User: The target is ribosomal RNA large subunit methyltransferase H from the PVC group.

Target sequence: MKLLLIFLGKPKPPTTASVVDEYVTRLQRLGSCDVQILRPEKVDRRPPDAVKTAEGARILQVIRPDDWVAVCDENGKPVTTTSLVAVLRAAAEGSGTMTGKRRLVVVVGGALGLGHNVCHRADQVWALSGLTLAESVARIVLVEGLYRAMTVIKGHPYHNA

Starting binder: MYSEKTQKIIAVLEQQLDIAEERIEYYKELLDKSNNPEGVKDEIEFLQRFYSFIERMAEEAKQ

Predicted structure:
Amino acid sequence: MKLLLIFLGKPKPPTTASVVDEYVTRLQRLGSCDVQILRPEKVDRRPPDAVKTAEGARILQVIRPDDWVAVCDENGKPVTTTSLVAVLRAAAEGSGTMTGKRRLVVVVGGALGLGHNVCHRADQVWALSGLTLAESVARIVLVEGLYRAMTVIKGHPYHNA
Amino acid sequence: MYSEKTQKIIAVLEQQLDIAEERIEYYKELLDKSNNPEGVKDEIEFLQRFYSFIERMAEEAKQ
């Protein structure tokens, strides 16, 4: 199963982008991992919910009916290495709720978070911590967590056992 | 001293430092056993850069 990460806007500052790219490269060594960066909605005088819904519509245009979708939101279920390993194993086996799914898609929202339209589509809602994270911190926590879970599944790089 | 939100962000970043430290120690111990010591050294160097980056983020969050 293919892994797709959806981000809104490039990570800032550039040092954050470099760290995220380093982890994505490592994920790609262990399996498929694509990143798609979507243009964020302009934060303007519209109500925040209208901005989030418009941004969510852009995300939903990328998502396919046969995608298994996780979204990162502070109100979701806390993720652990164990829970991420379980999700990634189910994706590799095509088992459980992953039956018939072709991609595992993980979405990190923009500055205002994710709209109800995206959360409604999601198969799971993940809390990367127990709190609202700035989007750059959320991306780092996500890619590091996914990489660590993949090393449990595939073994650490360079290890003989 | 810090807001509740800031304290929680710092805690997340400090957890990342602990994780990086454990992985650095793991790869340092692996270095003598590995068939690819250059790859192990590359991983250690990346994790050290990552550690420094997270330290800076944590310090910035405290300001």

Model: Every structure and binding effect described here is a computational prediction, not a measurement.

User: What does Gln16Leu, in the binder's first helix, do?

Model: Predicted binding is improved. Gln16 lies against the target's Glu144 and hydrogen-bonds to it. Leucine keeps the contact without the bond, and the binder's Ile54 now meets the target's Ile140. A nonpolar side chain may suit this spot because it is easier to bury than an amide. The edit is carried forward in the running best.

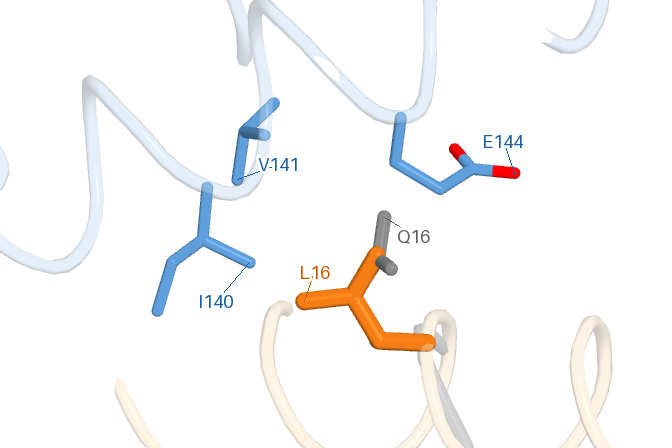
Gln16Leu with the target's Ile140, Val141 and Glu144; close-ups show the old side chain in gray, the new in orange and target residues in blue. Here and below, any dashes link polar atoms that lie close in one sampled model; the text goes by what most predictions agree on, which may be fewer bonds.

User: And Glu43Asp, in the second helix?

Model: This variant is predicted to bind much more weakly than the running best. Glu43 rests against the target's Arg26 and forms a salt bridge with it. Aspartate keeps the charge but is one carbon shorter, so reach may be the problem, although the new complex is too uncertain to show it.

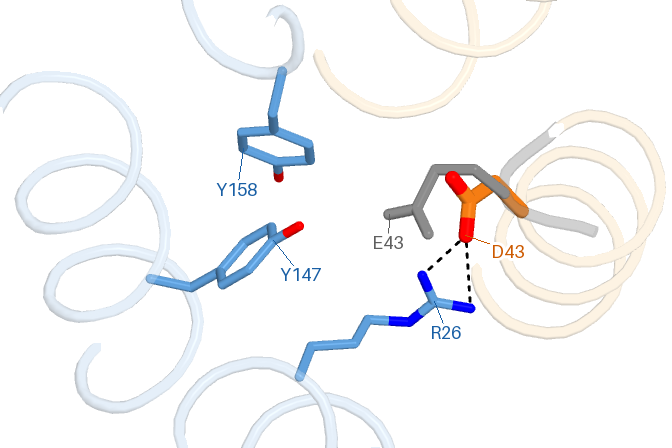
Glu43Asp with the target's Arg26, Tyr147 and Tyr158.

User: What about Glu43Gln + Phe50Ala, both in that helix?

Model: The predicted effect is strongly negative, and the binder cannot be placed reliably. Glutamine removes the charge that pairs with the target's Arg26, while alanine removes a ring nestled against the target's Val19, Tyr23 and Ile140. Either loss could matter, and this step does not separate them.

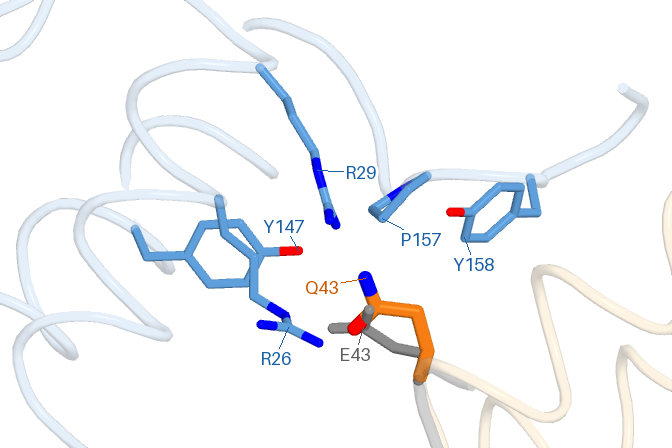
Glu43Gln, laid onto the earlier design's pose, with target residues including Arg26, Arg29 and Tyr147.

User: How does Ile19Leu + Leu30Ala fare in the first helix?

Model: Predicted binding is reduced. Ile19 touches the target's Glu144 and Arg148, whereas leucine reaches only Arg148. Alanine gives up Leu30's contacts with the target's loop residues Tyr158 and His159, and the binder's Glu43 fits less closely against the target's Arg26. Thinner packing is a plausible cause, with neither edit singled out.

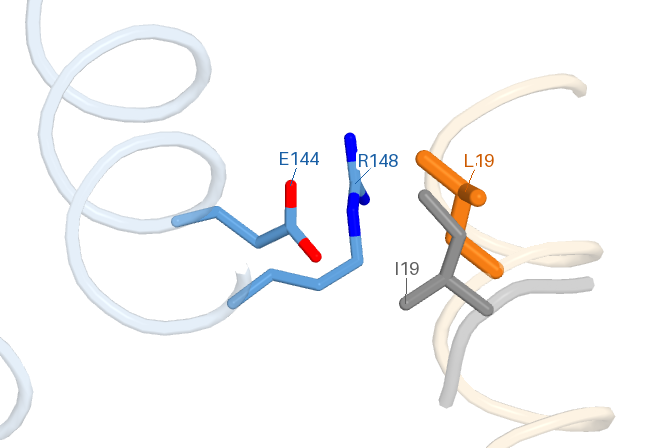
Ile19Leu beside the target's Glu144 and Arg148.

User: What happens with Phe53Val, in the second helix?

Model: Predicted binding is greatly reduced. The Phe53 ring covers a helical patch of the target made of Thr15, Thr16, Val19 and Ile140. Valine is also hydrophobic, but probably too small to span it, and less favorable in a helix. No dependable arrangement of the complex emerges.

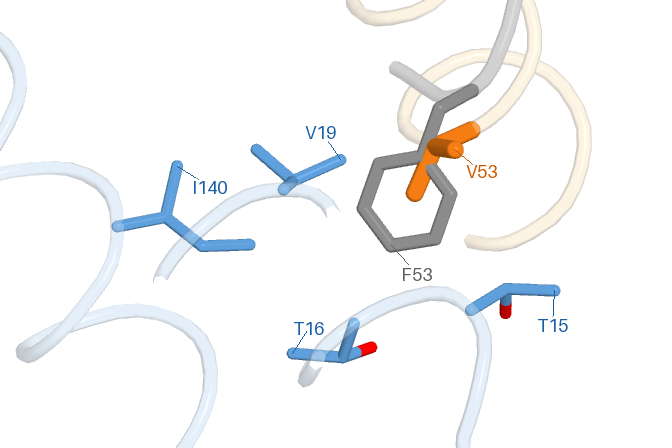
Phe53Val with the target's Thr15, Thr16, Val19 and Ile140.

User: And Ile19Arg, in the first helix?

Model: The design is predicted to bind more tightly. Arginine keeps isoleucine's contacts with the target's Glu144 and Arg148 and adds a salt bridge to Glu144, which seems to outweigh sitting near the positive Arg148. The binder's Glu43 also gains a salt bridge to the target's Arg29 and contact with its Tyr158. Ile19Arg joins Gln16Leu in the running best.

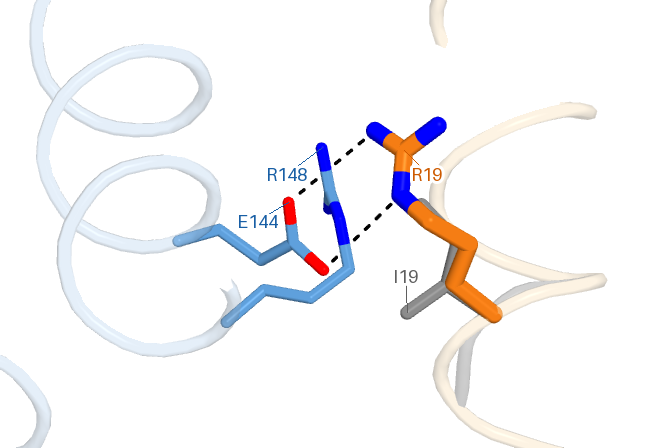
Ile19Arg beside the target's Glu144 and Arg148.

User: What does Met57Tyr do, late in the second helix?

Model: Its predicted effect is negative. Met57 only grazes the target's Val137 and Ile140. Tyrosine leans on Val137 and hydrogen-bonds to the target's Ser136, while the binder's Glu43 loses its bridge to the target's Arg29. A rigid ring may fit less well than flexible methionine, despite the added bond.

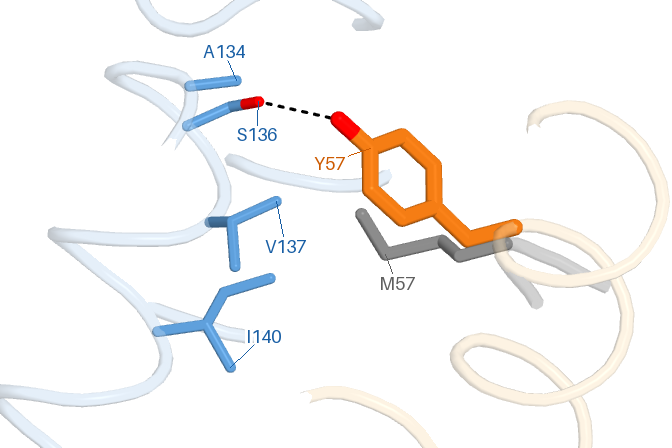
Met57Tyr with the target's Ala134, Ser136, Val137 and Ile140.

User: How about Val40Ala + Phe46Tyr, in the same helix?

Model: Predicted binding is sharply reduced, leaving the binder's placement uncertain. In the running best, Val40 touches the target's Tyr158, and Phe46 sits against its Glu22, Tyr23 and Arg26. Alanine may lose packing, or tyrosine's hydroxyl may be hard to accommodate, but the paired edits leave this open.

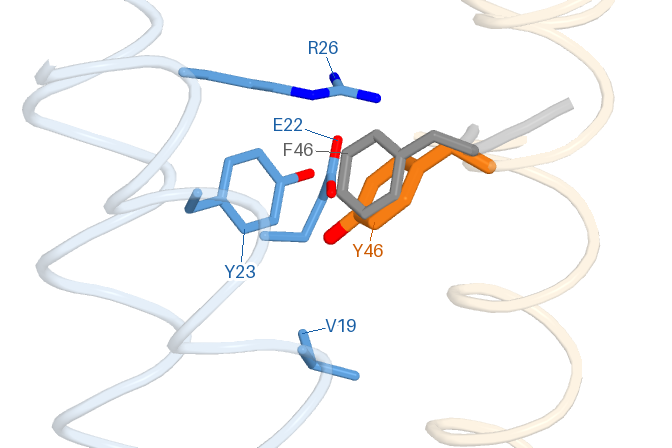
Phe46Tyr with the target's Val19, Glu22, Tyr23 and Arg26.

User: What about Phe53Tyr?

Model: Predicted binding is essentially unchanged. The ring still covers the target's Thr15, Thr16, Val19 and Ile140, and tyrosine adds a hydrogen bond to Thr16. Elsewhere, the binder's Arg23 nears the like-charged target Arg148, and binder Leu30 leaves target Tyr158. Set beside valine, this suggests that the ring matters more than the hydroxyl. The running best keeps phenylalanine.

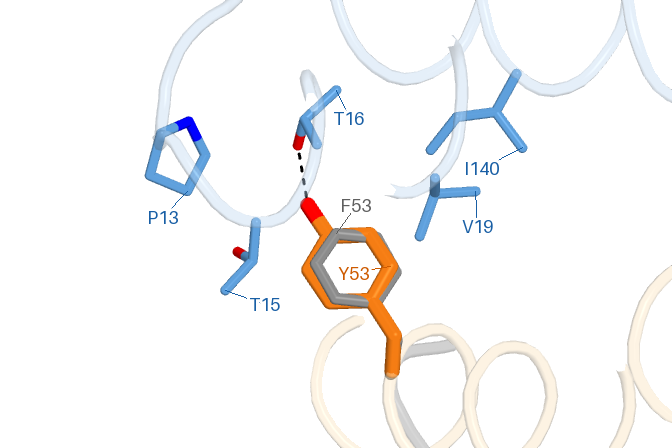
Phe53Tyr with the target's Pro13, Thr15, Thr16, Val19 and Ile140.

User: What comes of Gln15Asn + Arg23Asp, in the first helix?

Model: The predicted effect is positive. Position 15 has no lasting target contact before or after. Arg23 touches the target's Tyr147 and His156 and hydrogen-bonds to its Thr151, and aspartate trades these for a salt bridge to the target's Arg148. Binder Glu43 parts from target Arg29 and Tyr158, and binder Ile54 from target Ile140. The new charge pair is a plausible explanation, though this step does not isolate it. Both edits enter the running best.

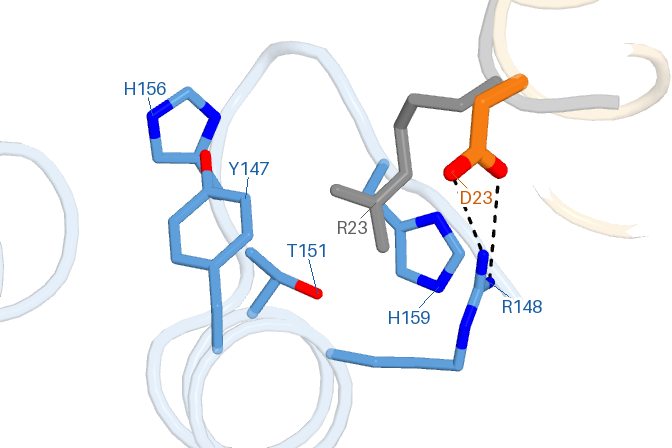
Arg23Asp with target residues including Tyr147, Arg148, Thr151 and His156.

User: And Asp23Asn at that position?

Model: This design is predicted to bind far more weakly. Asparagine is similar in size but neutral, and it swaps the salt bridge with the target's Arg148 for contact with its Tyr158, including a backbone hydrogen bond. The binder's Leu30 and Val40 lose Tyr158, while its Tyr26 and Leu30 meet the target's Pro157. The negative charge appears to be worth more than these replacements.

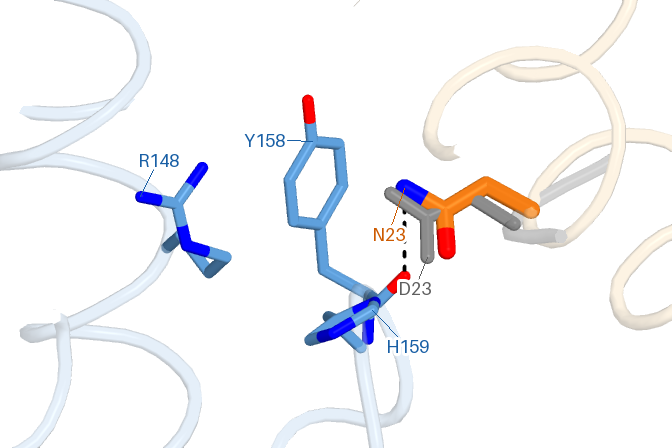
Asp23Asn with the target's Arg148, Tyr158 and His159.

User: What does Lys8Met do, early in the first helix?

Model: It leaves predicted binding about the same. Lysine touches Leu131 in a target loop, and methionine touches both Leu131 and neighboring Gly130. A long side chain seems to serve here with or without a charge. Lys8 stays.

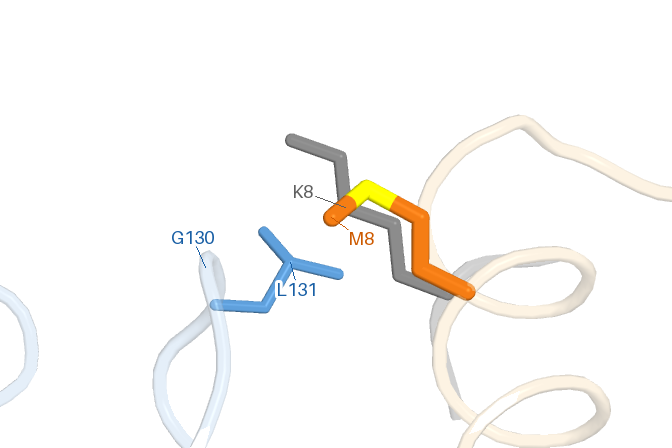
Lys8Met beside the target's Gly130 and Leu131.

User: How does Arg19Phe + Tyr26Phe fare, also in the first helix?

Model: Predicted binding is greatly reduced. Phe19 lies against the target's Glu144 and Arg148 but cannot form arginine's salt bridge. Position 26 goes from brushing the target's His159 to resting on its His156, and the binder's Asp23 exchanges its Arg148 bridge for a hydrogen bond to His156. Losing these charge pairs probably hurts, though each edit's share is unknown.

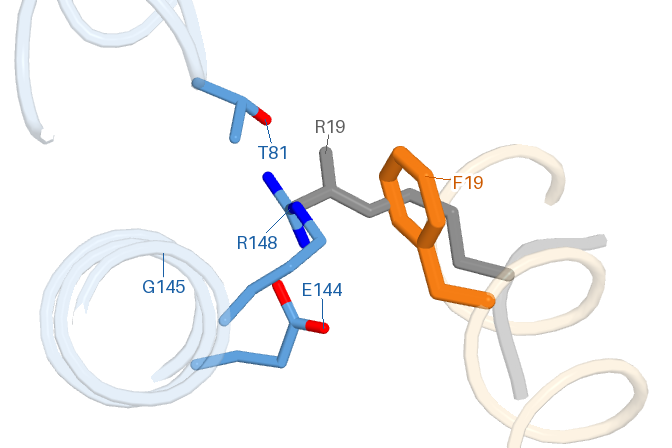
Arg19Phe with the target's Thr81, Glu144, Gly145 and Arg148.

User: What happens with Leu16Val + Phe46Trp, one edit in each helix?

Model: This variant is predicted to bind much more weakly. Valine loses leucine's contact with the target's Glu144. Tryptophan keeps the ring's contacts with the target's Glu22, Tyr23 and Arg26, adds Val19 and hydrogen-bonds to Tyr23. However, binder Arg49 loses its salt bridge to Glu22, and binder Glu43 its packing against Arg26. Too little reach at 16 or too much bulk at 46 could be responsible.

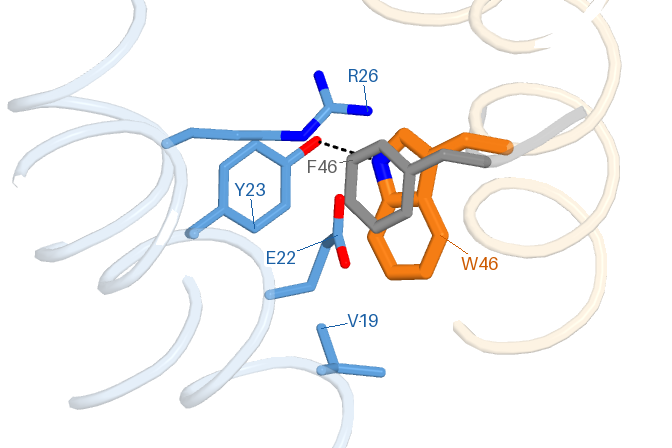
Phe46Trp with the target's Val19, Glu22, Tyr23 and Arg26.

User: What about Arg19Ile, restoring the starting residue?

Model: The predicted effect is strongly negative. Isoleucine touches the target's Glu144 and Arg148, but the salt bridge to Glu144 disappears. With no contacts changing elsewhere, this points to arginine's charge supplying something that packing alone does not. The running best keeps Arg19.

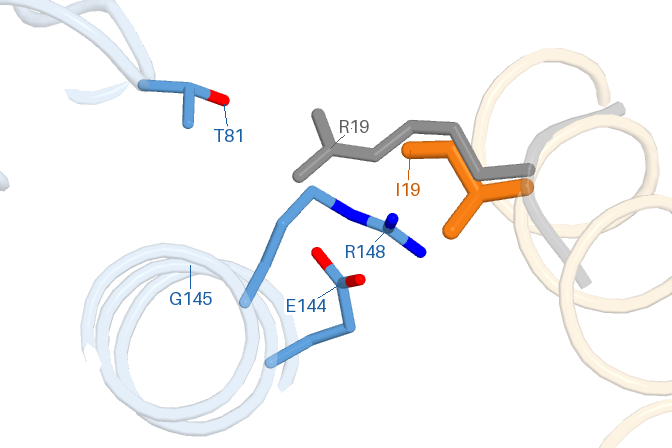
Arg19Ile with the target's Thr81, Glu144, Gly145 and Arg148.

User: And Arg19Glu + Tyr27Phe, in the first helix?

Model: Predicted binding is steeply reduced, and the modelled complex is unreliable. Glutamate would put a negative charge beside the target's Glu144, likely turning arginine's salt bridge into repulsion. Tyr27 only skims the target's His156, but a cost from losing its hydroxyl cannot be excluded.

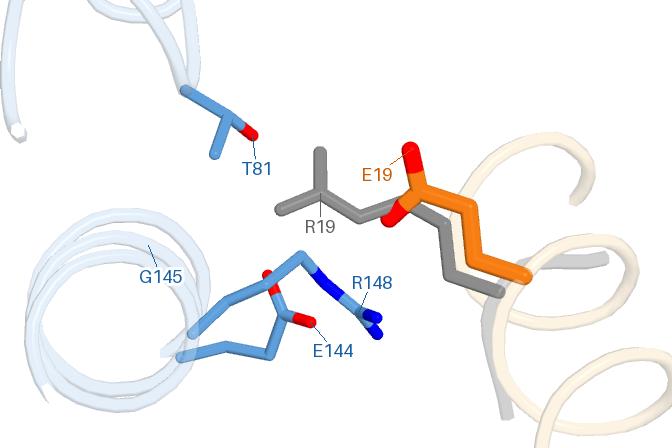
Arg19Glu with the target's Thr81, Glu144, Gly145 and Arg148.

User: What does Leu16Arg do?

Model: Predicted binding is greatly reduced, with no trustworthy placement of the binder. Leu16 adjoins the target's Glu144, yet a positive charge does not help as it does at 19. This site may be too enclosed for a long, charged side chain.

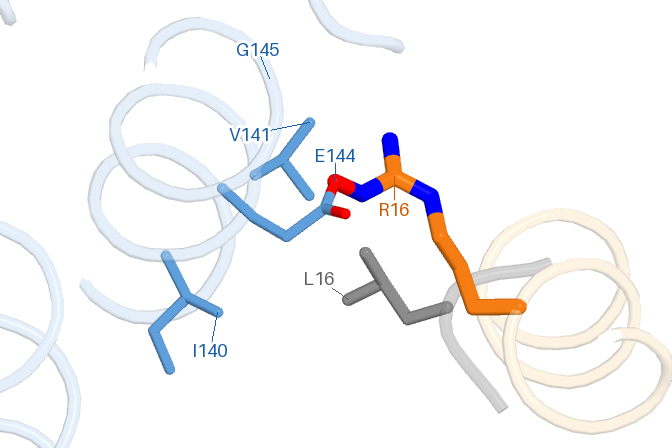
Leu16Arg with the target's Ile140, Val141, Glu144 and Gly145.

User: And Asp42Glu, in the second helix?

Model: Predicted binding is practically unchanged. Either acid only brushes the target's Arg26, suggesting a peripheral position. Binder Glu43 trades packing against Arg26 for a bridge to target Arg29 and contact with target Tyr158. Asp42 stays.

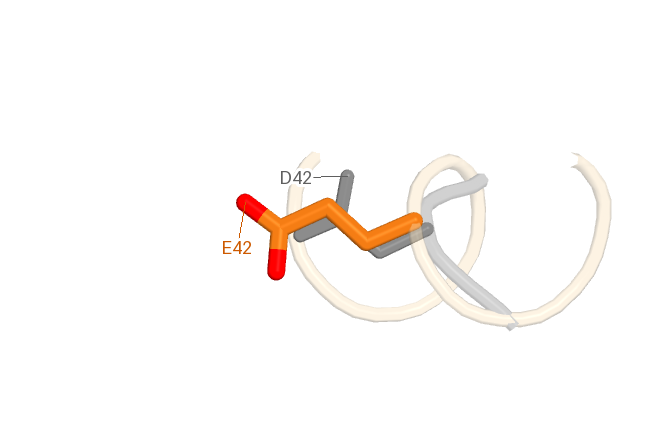
Asp42Glu, with no target residue close enough to draw.

User: Which design is best overall?

Model: The one carrying Gln15Asn + Gln16Leu + Ile19Arg + Arg23Asp, predicted to bind far more tightly than the start: MYSEKTQKIIAVLENLLDRAEEDIEYYKELLDKSNNPEGVKDEIEFLQRFYSFIERMAEEAKQ

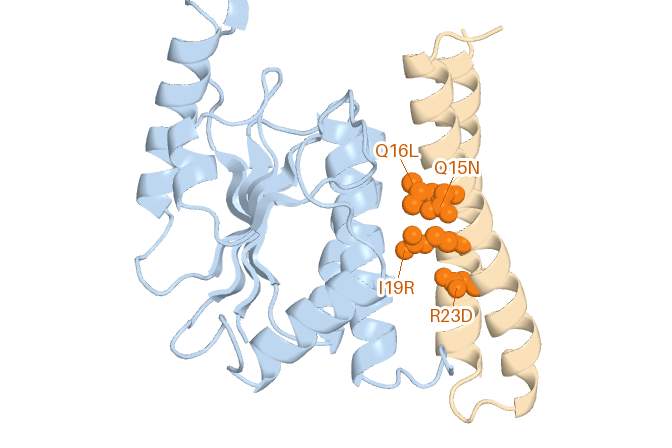
The final complex, with the target pale blue, the binder pale orange and changed side chains as orange spheres.

User: What does this target want from a binder?

Model: On the binder's first helix, the predictions favor complementary charges, with Arg19 facing the target's Glu144 and Asp23 its Arg148, alongside a nonpolar leucine at 16. On the second, they favor Glu43 reaching the target's Arg26, and aromatic rings at 46, 50 and 53 over the target surface around Val19, Tyr23 and Ile140. The binder's Leu30 and Val40 hold the target's Tyr158, though their importance, like that of Phe46 and Phe50, is inferred from paired edits.

Binder positions 8 and 42 tolerate the edits tried, and 53 accepts tyrosine. The predictions disfavor neutralizing 19 or 23, shortening 43 or 53, and placing arginine at 16 or tyrosine at 57.